# A minibinder against C-factor from Pseudomonadota

The starting design is an 89-residue minibinder that lays a strand and three helices against C-factor from Pseudomonadota.

Target sequence: MFVTLSARVGSVGDNHLGGWYSYRASKTALNQLIKTASIELARTLPDHVSVAVHPGTVATKLSKPFSKAGLRLLTPDEAAAKLWEVIEKLESSDTGKFFDNEKRSIPW

Starting design: QREYHIVSGALMAKVVDAIRRYLARLGIPTGSIDRRDLESVHDALARAGERIDRARGVDPAEVRRIRREQDEFDVEVRRRLLRRVARHQ

The predicted pose of the binder on its target:
Amino acid sequence: MFVTLSARVGSVGDNHLGGWYSYRASKTALNQLIKTASIELARTLPDHVSVAVHPGTVATKLSKPFSKAGLRLLTPDEAAAKLWEVIEKLESSDTGKFFDNEKRSIPW
Amino acid sequence: QREYHIVSGALMAKVVDAIRRYLARLGIPTGSIDRRDLESVHDALARAGERIDRARGVDPAEVRRIRREQDEFDVEVRRRLLRRVARHQ
Repeated sequence: MFVTLSARVGSVGDNHLGGWYSYRASKTALNQLIKTASIELARTLPDHVSVAVHPGTVATKLSKPFSKAGLRLLTPDEAAAKLWEVIEKLESSDTGKFFDNEKRSIPW
Repeated sequence: QREYHIVSGALMAKVVDAIRRYLARLGIPTGSIDRRDLESVHDALARAGERIDRARGVDPAEVRRIRREQDEFDVEVRRRLLRRVARHQ
């Protein structure tokens, strides 16, 4: 199983805000490499799983001032625990997909 | 019995190296990749995007800081995740 930690900002399909041209472009390039590899691995090893996962968002100035007051921010250990639960549930049908830390699909 | 290869996307060159190693283990030819070539492409994309962000009034240093903070979080998450894999196996 091949798992790459990526970022939601690299999703083209989830991009409704615009901005951050350099950051989005770099993570989109990463996502393309992961997707392309997953297609080639699936042809050779039908039961192999290759996915991208988003571990969660670090609080930033732009993400939410109120996130510190009302939203749950994850420590690295809590984020790792949530990601491990996602990874344990992955099946071969999940290969070539992009998930968040609750196994919700993120469009590429 | 399941083998886990977990890579942080914070470093593009490491992702490419991991993909190449995976394909090579399957007998798929990958050739060699100069890390400087990968870094050059990544830097060019970053510079082009920063020019646009700057023209729109967004400070590129702030965008780099936000990206760095998220990348550092992802690297630490990967380290903790690897400990969980080791305990499971």

The binder's strand pairs backbone to backbone with target Met1, Val3 and Leu5. Its first helix covers a hydrophobic face that includes target Phe2, Leu30 and Leu33, and its second reaches target Trp20, Tyr21 and Ser22. The third runs from target Trp20 past Lys27 and Pro55 to the helix bearing Trp84.

All structures here are models, and every effect on binding comes from calculation rather than experiment. Each trial makes substitutions in the binder and is compared with the reference, the best design up to that point.

## The second and third helices

Trial 1 makes Asp53→Glu + Ile66→Ala. Asp53 hydrogen-bonds to the target backbone from Trp20 to Ser22, and Ile66 rests on target Trp20 and Leu62. The pair is predicted to bind about as well as the reference, which stays. Glu53 only grazes its partners and Ala66 has no lasting contact, suggesting that neither original interaction is essential.

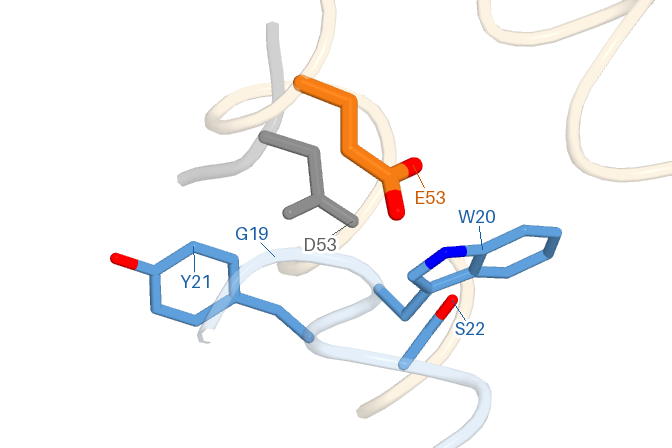
Asp53→Glu near target Trp20, Tyr21 and Ser22, with the old side chain in gray, the new one in orange and target residues in blue. The close-ups each come from a single predicted structure, whose polar contacts are dashed; the text counts only contacts that most of the models share.

Trial 2 combines Ile66→Leu + Val77→Phe + Arg84→Leu. Ile66 meets target Trp20 and Leu62, Val77 sits among target Leu5, Pro55, Pro76, Ala79 and Ala80, and Arg84 forms a salt bridge with target Asp77. This is a poorer predicted binder and is dropped. Leu66 loses its contacts, Leu84 cannot form the bridge, and Phe77 trades target Pro76 for Leu83. Binder Gln70 also loses its hydrogen bonds to the target backbone, so the ring may be displacing the helix.

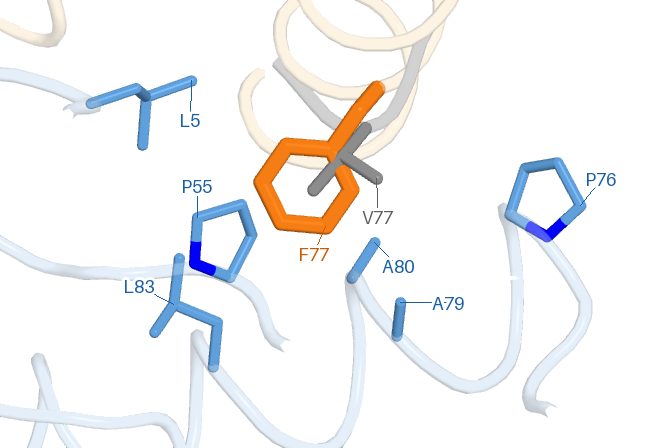
Val77→Phe among target Leu5, Pro55, Pro76, Ala79, Ala80 and Leu83.

Trial 3 tries Glu3→Asp + Ile66→Val. Glu3 pairs with the backbone of target Met1, while Ile66 lies against target Trp20 and Leu62. Predicted binding is essentially unchanged, and the reference stands. Asp3 keeps the pairing, which needs no particular side chain, and Val66 merely brushes target Trp20 and Tyr23.

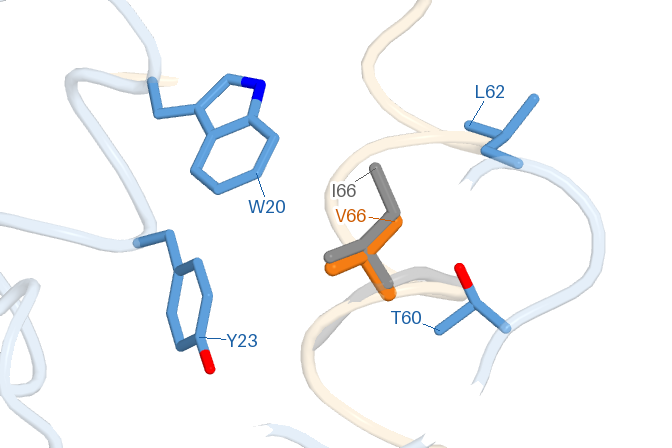
Ile66→Val near target Trp20, Tyr23, Thr60 and Leu62.

Trial 4 makes His42→Glu + Arg84→Tyr. His42 just reaches target Ser26, and Arg84 bridges to target Asp77 while lying over Ala80, Ala81 and Trp84. Together they are expected to help, and both enter the reference. Glu42 makes no stable contact. Tyr84 gives up the bridge but covers the same nonpolar patch, and binder Val63 now meets target Trp20. A ring plausibly suits alanines and a tryptophan, though its contribution is not isolated.

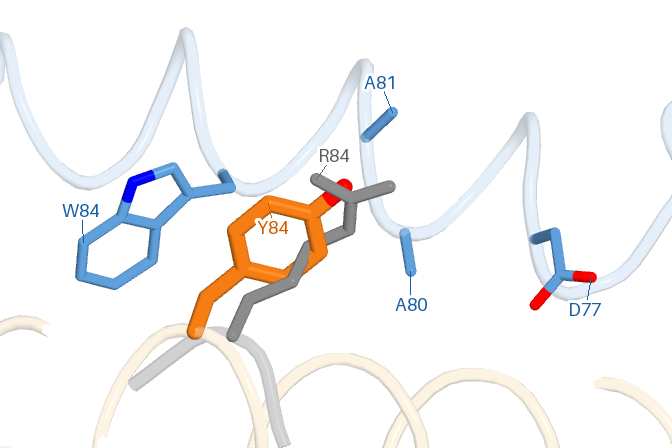
Arg84→Tyr beside target Asp77, Ala80, Ala81 and Trp84.

Trial 5 pairs Glu50→Asp + Arg80→Tyr. Glu50 skims target Ser22, and Arg80 lies against target Pro76 and forms a salt bridge with Asp77. The result is a comparable predicted binder and is not kept. Asp50 remains marginal, and Tyr80 touches both of the arginine's partners without the charge pairing, so that bridge appears dispensable.

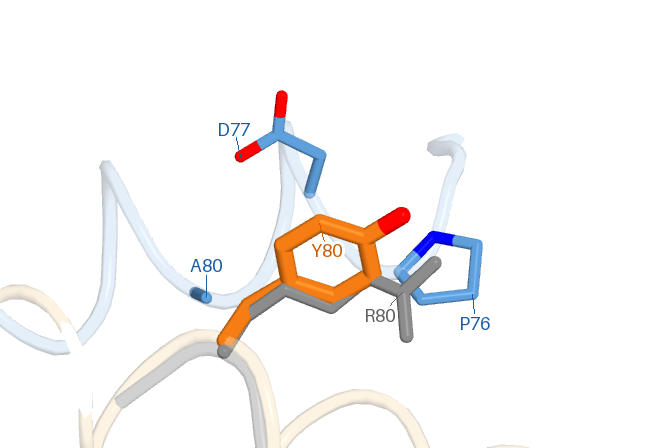
Arg80→Tyr beside target Pro76, Asp77 and Ala80.

Trial 6 makes Asp53→Glu + Tyr84→Arg. Asp53 bonds to the backbone of target Trp20 and Tyr21, and Tyr84 covers target Ala80, Ala81 and Trp84. This is expected to make little difference, so Tyr84 stays. Glu53 holds only the bond to Tyr21, while Arg84 covers the patch and regains target Asp77. The tie weakens the case that tyrosine alone explains trial 4.

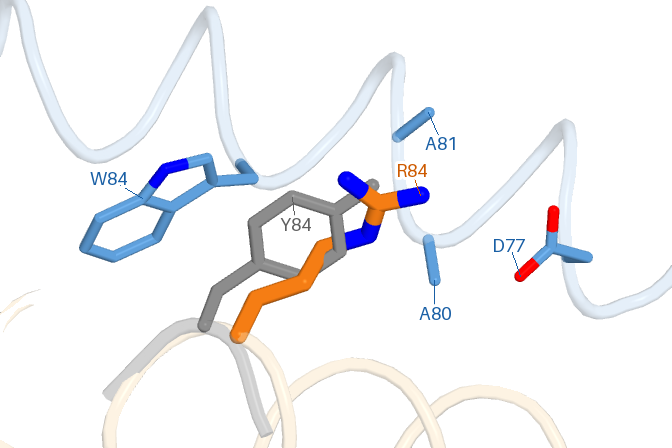
Tyr84→Arg beside target Asp77, Ala80, Ala81 and Trp84.

## The strand and the outer contacts

Trial 7 brings Arg2→Ser + Ala46→Leu + Ile52→Arg. Arg2 touches target Met1 and bonds to the backbone of Leu90, Ala46 grazes target Ser22, and Ile52 leans on target Tyr21. The set is predicted to bind worse and is discarded. Ser2 no longer holds the target, Leu46 presses against Ser22, and Arg52 still meets Tyr21. Binder Arg67 also loses a hydrogen bond to target Ser26. The lost reach at position 2 or the new charge at 52 could be responsible.

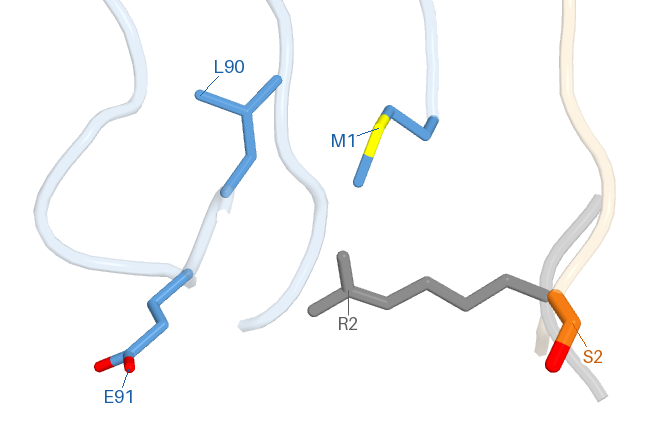
Arg2→Ser near target Met1, Leu90 and Glu91.

Trial 8 tests His5→Tyr + Asp53→Glu. His5 pairs with target Met1 and Val3 and rests on Phe2, while Asp53 bonds to the backbone of target Trp20 and Tyr21. The design is predicted to bind much like the reference, which is retained. Tyr5 reproduces the histidine's contacts, so either ring seems to serve. Glu53 again bonds only to Tyr21.

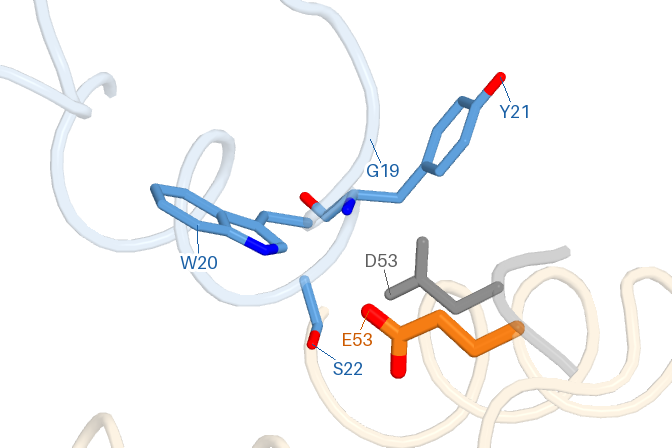
Asp53→Glu near target Gly19, Trp20, Tyr21 and Ser22.

Trial 9 makes Arg65→Asp + Tyr84→Leu. Arg65 has a glancing contact with target Leu62, and Tyr84 spans target Ala80, Ala81 and Trp84. Neither help nor harm is expected, and neither substitution is kept. Asp65 sits clear of the target, and Leu84 still covers Ala80 and Trp84. Arginine, tyrosine and leucine all offer a nonpolar surface, which may be what this patch needs.

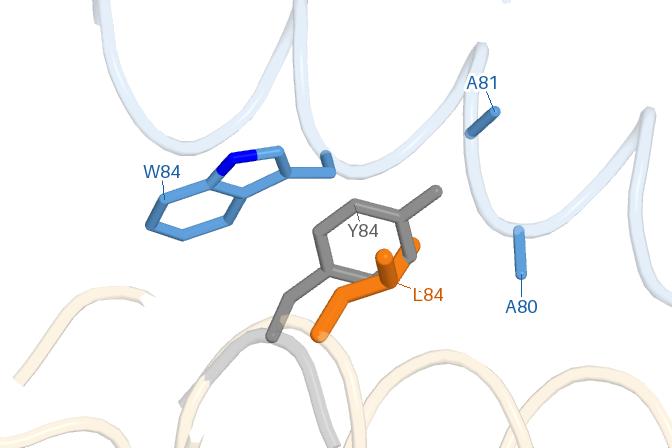
Tyr84→Leu against target Ala80, Ala81 and Trp84.

Trial 10 joins Ala18→Gly + Ile52→Leu + His88→Ser. The original residues touch target Phe2, Tyr21 and Trp84, respectively. The outcome is a better predicted binder, which becomes the reference. Gly18 nearly leaves Phe2, while Leu52 and Ser88 keep their partners. Binder Tyr22 shifts its hydrogen bond from target His48 to the backbone of Met1. The first helix may have resettled, but the contacts do not clearly explain the gain.

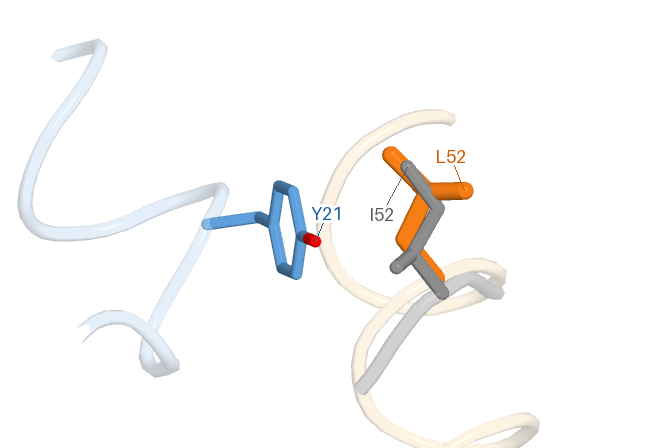
Ile52→Leu beside target Tyr21.

## The central face and the loops

Trial 11 makes Met12→Phe + Ile66→Leu + Asp74→Pro. Met12 lies on target Leu30 and Leu33, Ile66 on target Trp20, and Asp74 against target Pro55. The combination is expected to hurt and is set aside. Phe12 swaps Leu30 for Ala29, Leu66 touches Trp20 and Leu62, and Pro74 meets target Leu5. Proline lacks the amide hydrogen that a helix needs and may strain the third helix, though the other substitutions could share the blame.

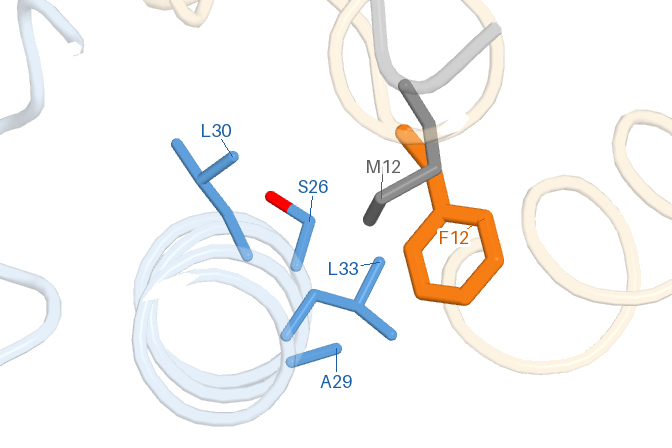
Met12→Phe near target Ser26, Ala29, Leu30 and Leu33.

Trial 12 changes two binder loops with Ile28→Leu + Val58→Ile. Ile28 has no persistent contact in the reference, and Val58 grazes target Trp20. Predicted binding stays level, so the reference holds. Leu28 remains off the target and Ile58 only skims target Gly19 and Trp20, consistent with conservative changes at the margin.

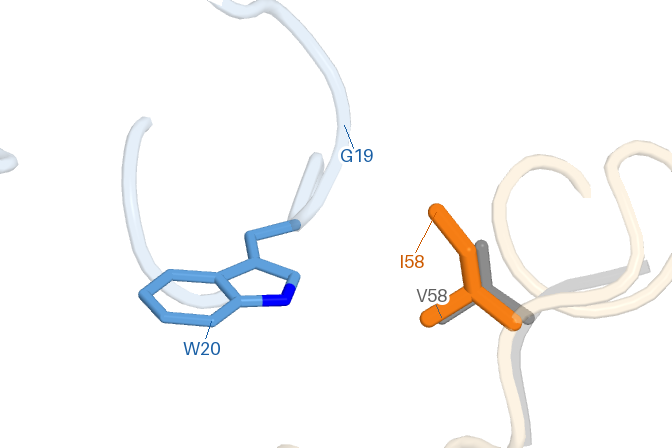
Val58→Ile near target Gly19 and Trp20.

Trial 13 makes Glu3→His + Leu11→Ser + Val58→Ile. Glu3 pairs with target Met1, Leu11 has no regular partner, and binder Val58 brushes target Trp20. This design is predicted to bind better, and all three are carried forward. His3 keeps the pairing, Ser11 lightly touches target Leu30, and Ile58 stays peripheral. Binder Val15 gains target Leu33, and Tyr22 recovers its bond to target His48. Since Ile58 brought no gain in trial 12, the other two are likelier contributors, perhaps indirectly.

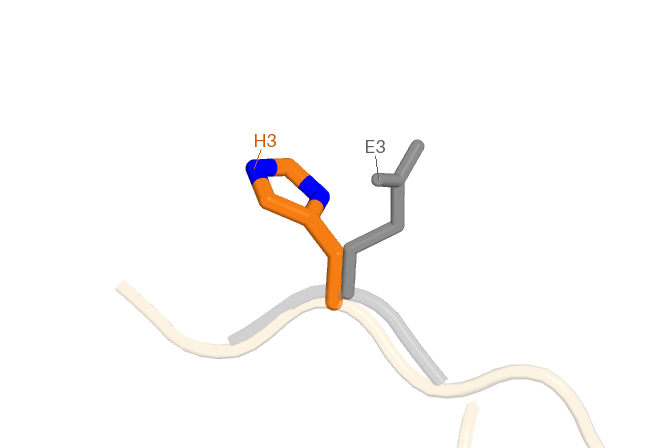
Glu3→His, with no target residue close enough to be drawn.

## Along the third helix

Trial 14 combines Arg2→Met + Ile66→Leu + Val77→Tyr. Arg2 bonds to the backbone of target Glu88, Ile66 touches target Trp20, and Val77 occupies the pocket of target Leu5, Pro55, Pro76, Ala79 and Ala80. It is a far poorer predicted binder and is rejected. Met2 touches target Met1 without a hydrogen bond, and Leu66 stays on Trp20. Tyr77 loses Leu5, Pro76 and Ala80 and turns toward target Val58, while binder Gln70 loses its bond to target Gly56. As in trial 2, a ring seems too large here, although both trials also carry Leu66.

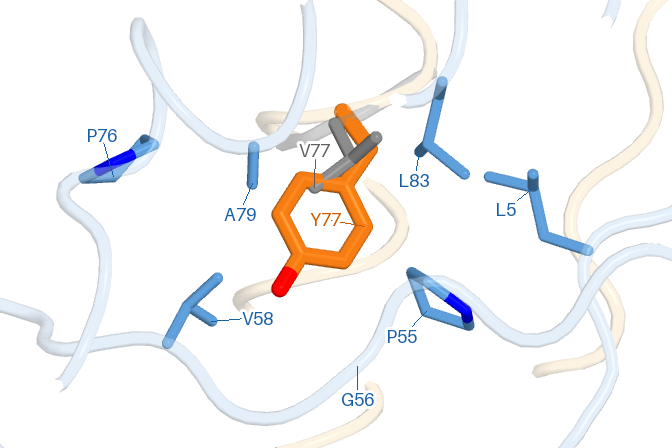
Val77→Tyr among target Leu5, Pro55, Val58, Pro76 and Ala79.

Trial 15 makes Ala46→Val + Glu69→Met. Ala46 just reaches target Ser22, and Glu69 only grazes target Val58 and Thr60. The pair is expected to help and joins the reference. Val46 lightly touches target Ser22 and Ser26, while Met69 settles onto Val58 and Thr60. Binder Asp53 also regains hydrogen bonds to Ser22. Methionine probably suits these methyl-bearing side chains better than a carboxylate does, but the credit cannot be divided.

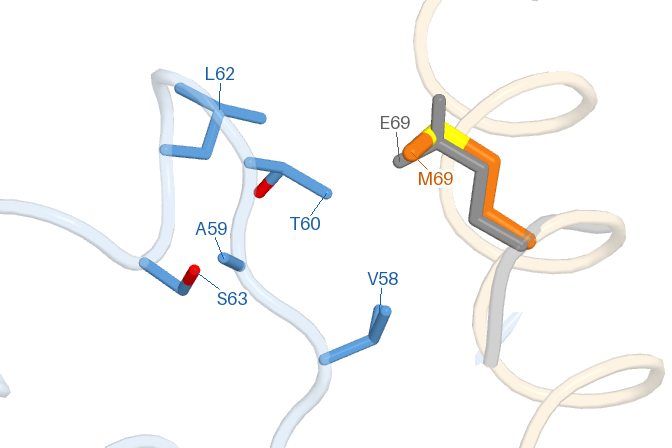
Glu69→Met beside target Val58, Ala59, Thr60 and Leu62.

Trial 16 tries Ile66→Asn + Asp74→Ser + Arg78→Glu. Ile66 rests on target Trp20, Asp74 touches target Leu5, and Arg78 brushes that same leucine. The design is predicted to bind worse and is not adopted. Asn66 still meets Trp20, but Ser74 and Glu78 have only faint contact with Leu5. Asparagine and serine are weak helix formers, so a less stable helix is one possible cause, and the charge reversal is another.

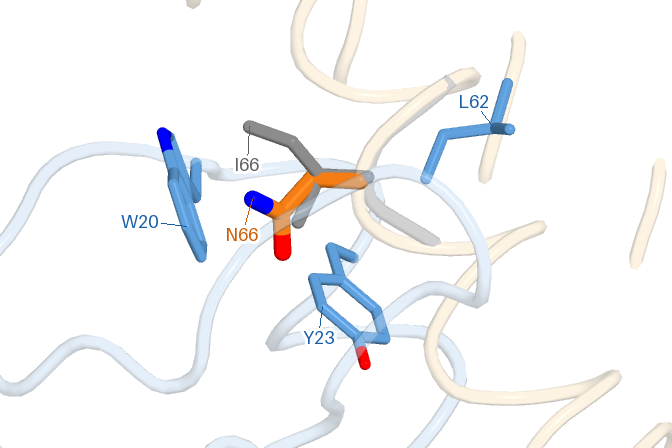
Ile66→Asn near target Trp20, Tyr23 and Leu62.

Trial 17 makes Ile19→Val + Arg67→Gly. Ile19 sits among target Phe2, Leu33 and Ala37, and Arg67 lies along target Tyr23. These are expected to hurt severely, and the reference is unchanged. Val19 no longer reaches Leu33, and Gly67 all but loses Tyr23. Both remove contact surface, and glycine may also loosen the helix.

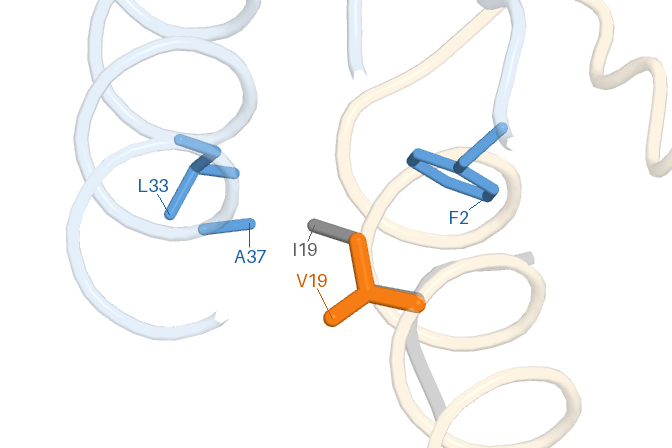
Ile19→Val among target Phe2, Leu33 and Ala37.

## The whole interface

The best design is that of trial 15, which carries the substitutions from trials 4, 10, 13 and 15. It is predicted to bind far better than the start, and its interface is modelled with confidence.

Final design: QRHYHIVSGASMAKVVDGIRRYLARLGIPTGSIDRRDLESVEDALVRAGERLDRARGIDPAEVRRIRRMQDEFDVEVRRRLLRYVARSQ

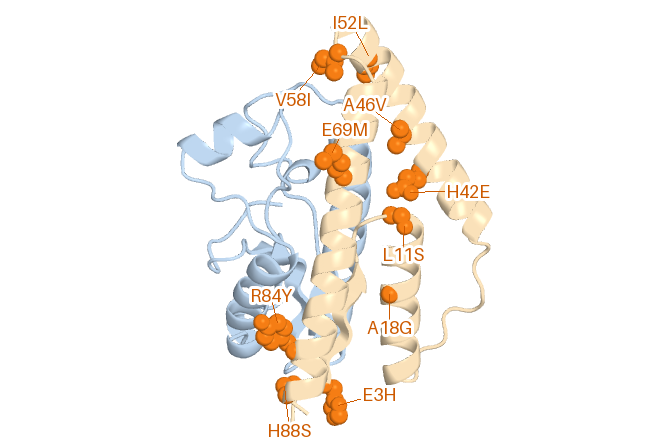
The final complex, with the target in pale blue, the binder in pale orange and side chains that differ from the start as orange spheres.

The predictions favor a binder that pairs a strand with target Met1, Val3 and Leu5 and covers target Phe2, Leu30 and Leu33 with nonpolar residues such as Met12, Val15 and Ile19. Along the third helix, the favored design has Arg67 on target Tyr23, Gln70 bonded to the target backbone and Asp71 paired with target Lys27. Binder Phe73, a compact Val77 and Leu81 fill the hydrophobic surface from target Pro55 to Trp84. Methionine at binder position 69, leucine at 52 and arginine at 2 are also worth keeping, whereas positions 3, 5, 53, 80 and 84 tolerate some variety.

The predictions disfavor designs with a ring at position 77, proline or glycine within the third helix, or shorter side chains at 19 and 67. Position 66 accepts alanine or valine, but leucine and asparagine appear there only in poorer predicted binders. Every trial changes several residues at once, so these preferences remain inferences.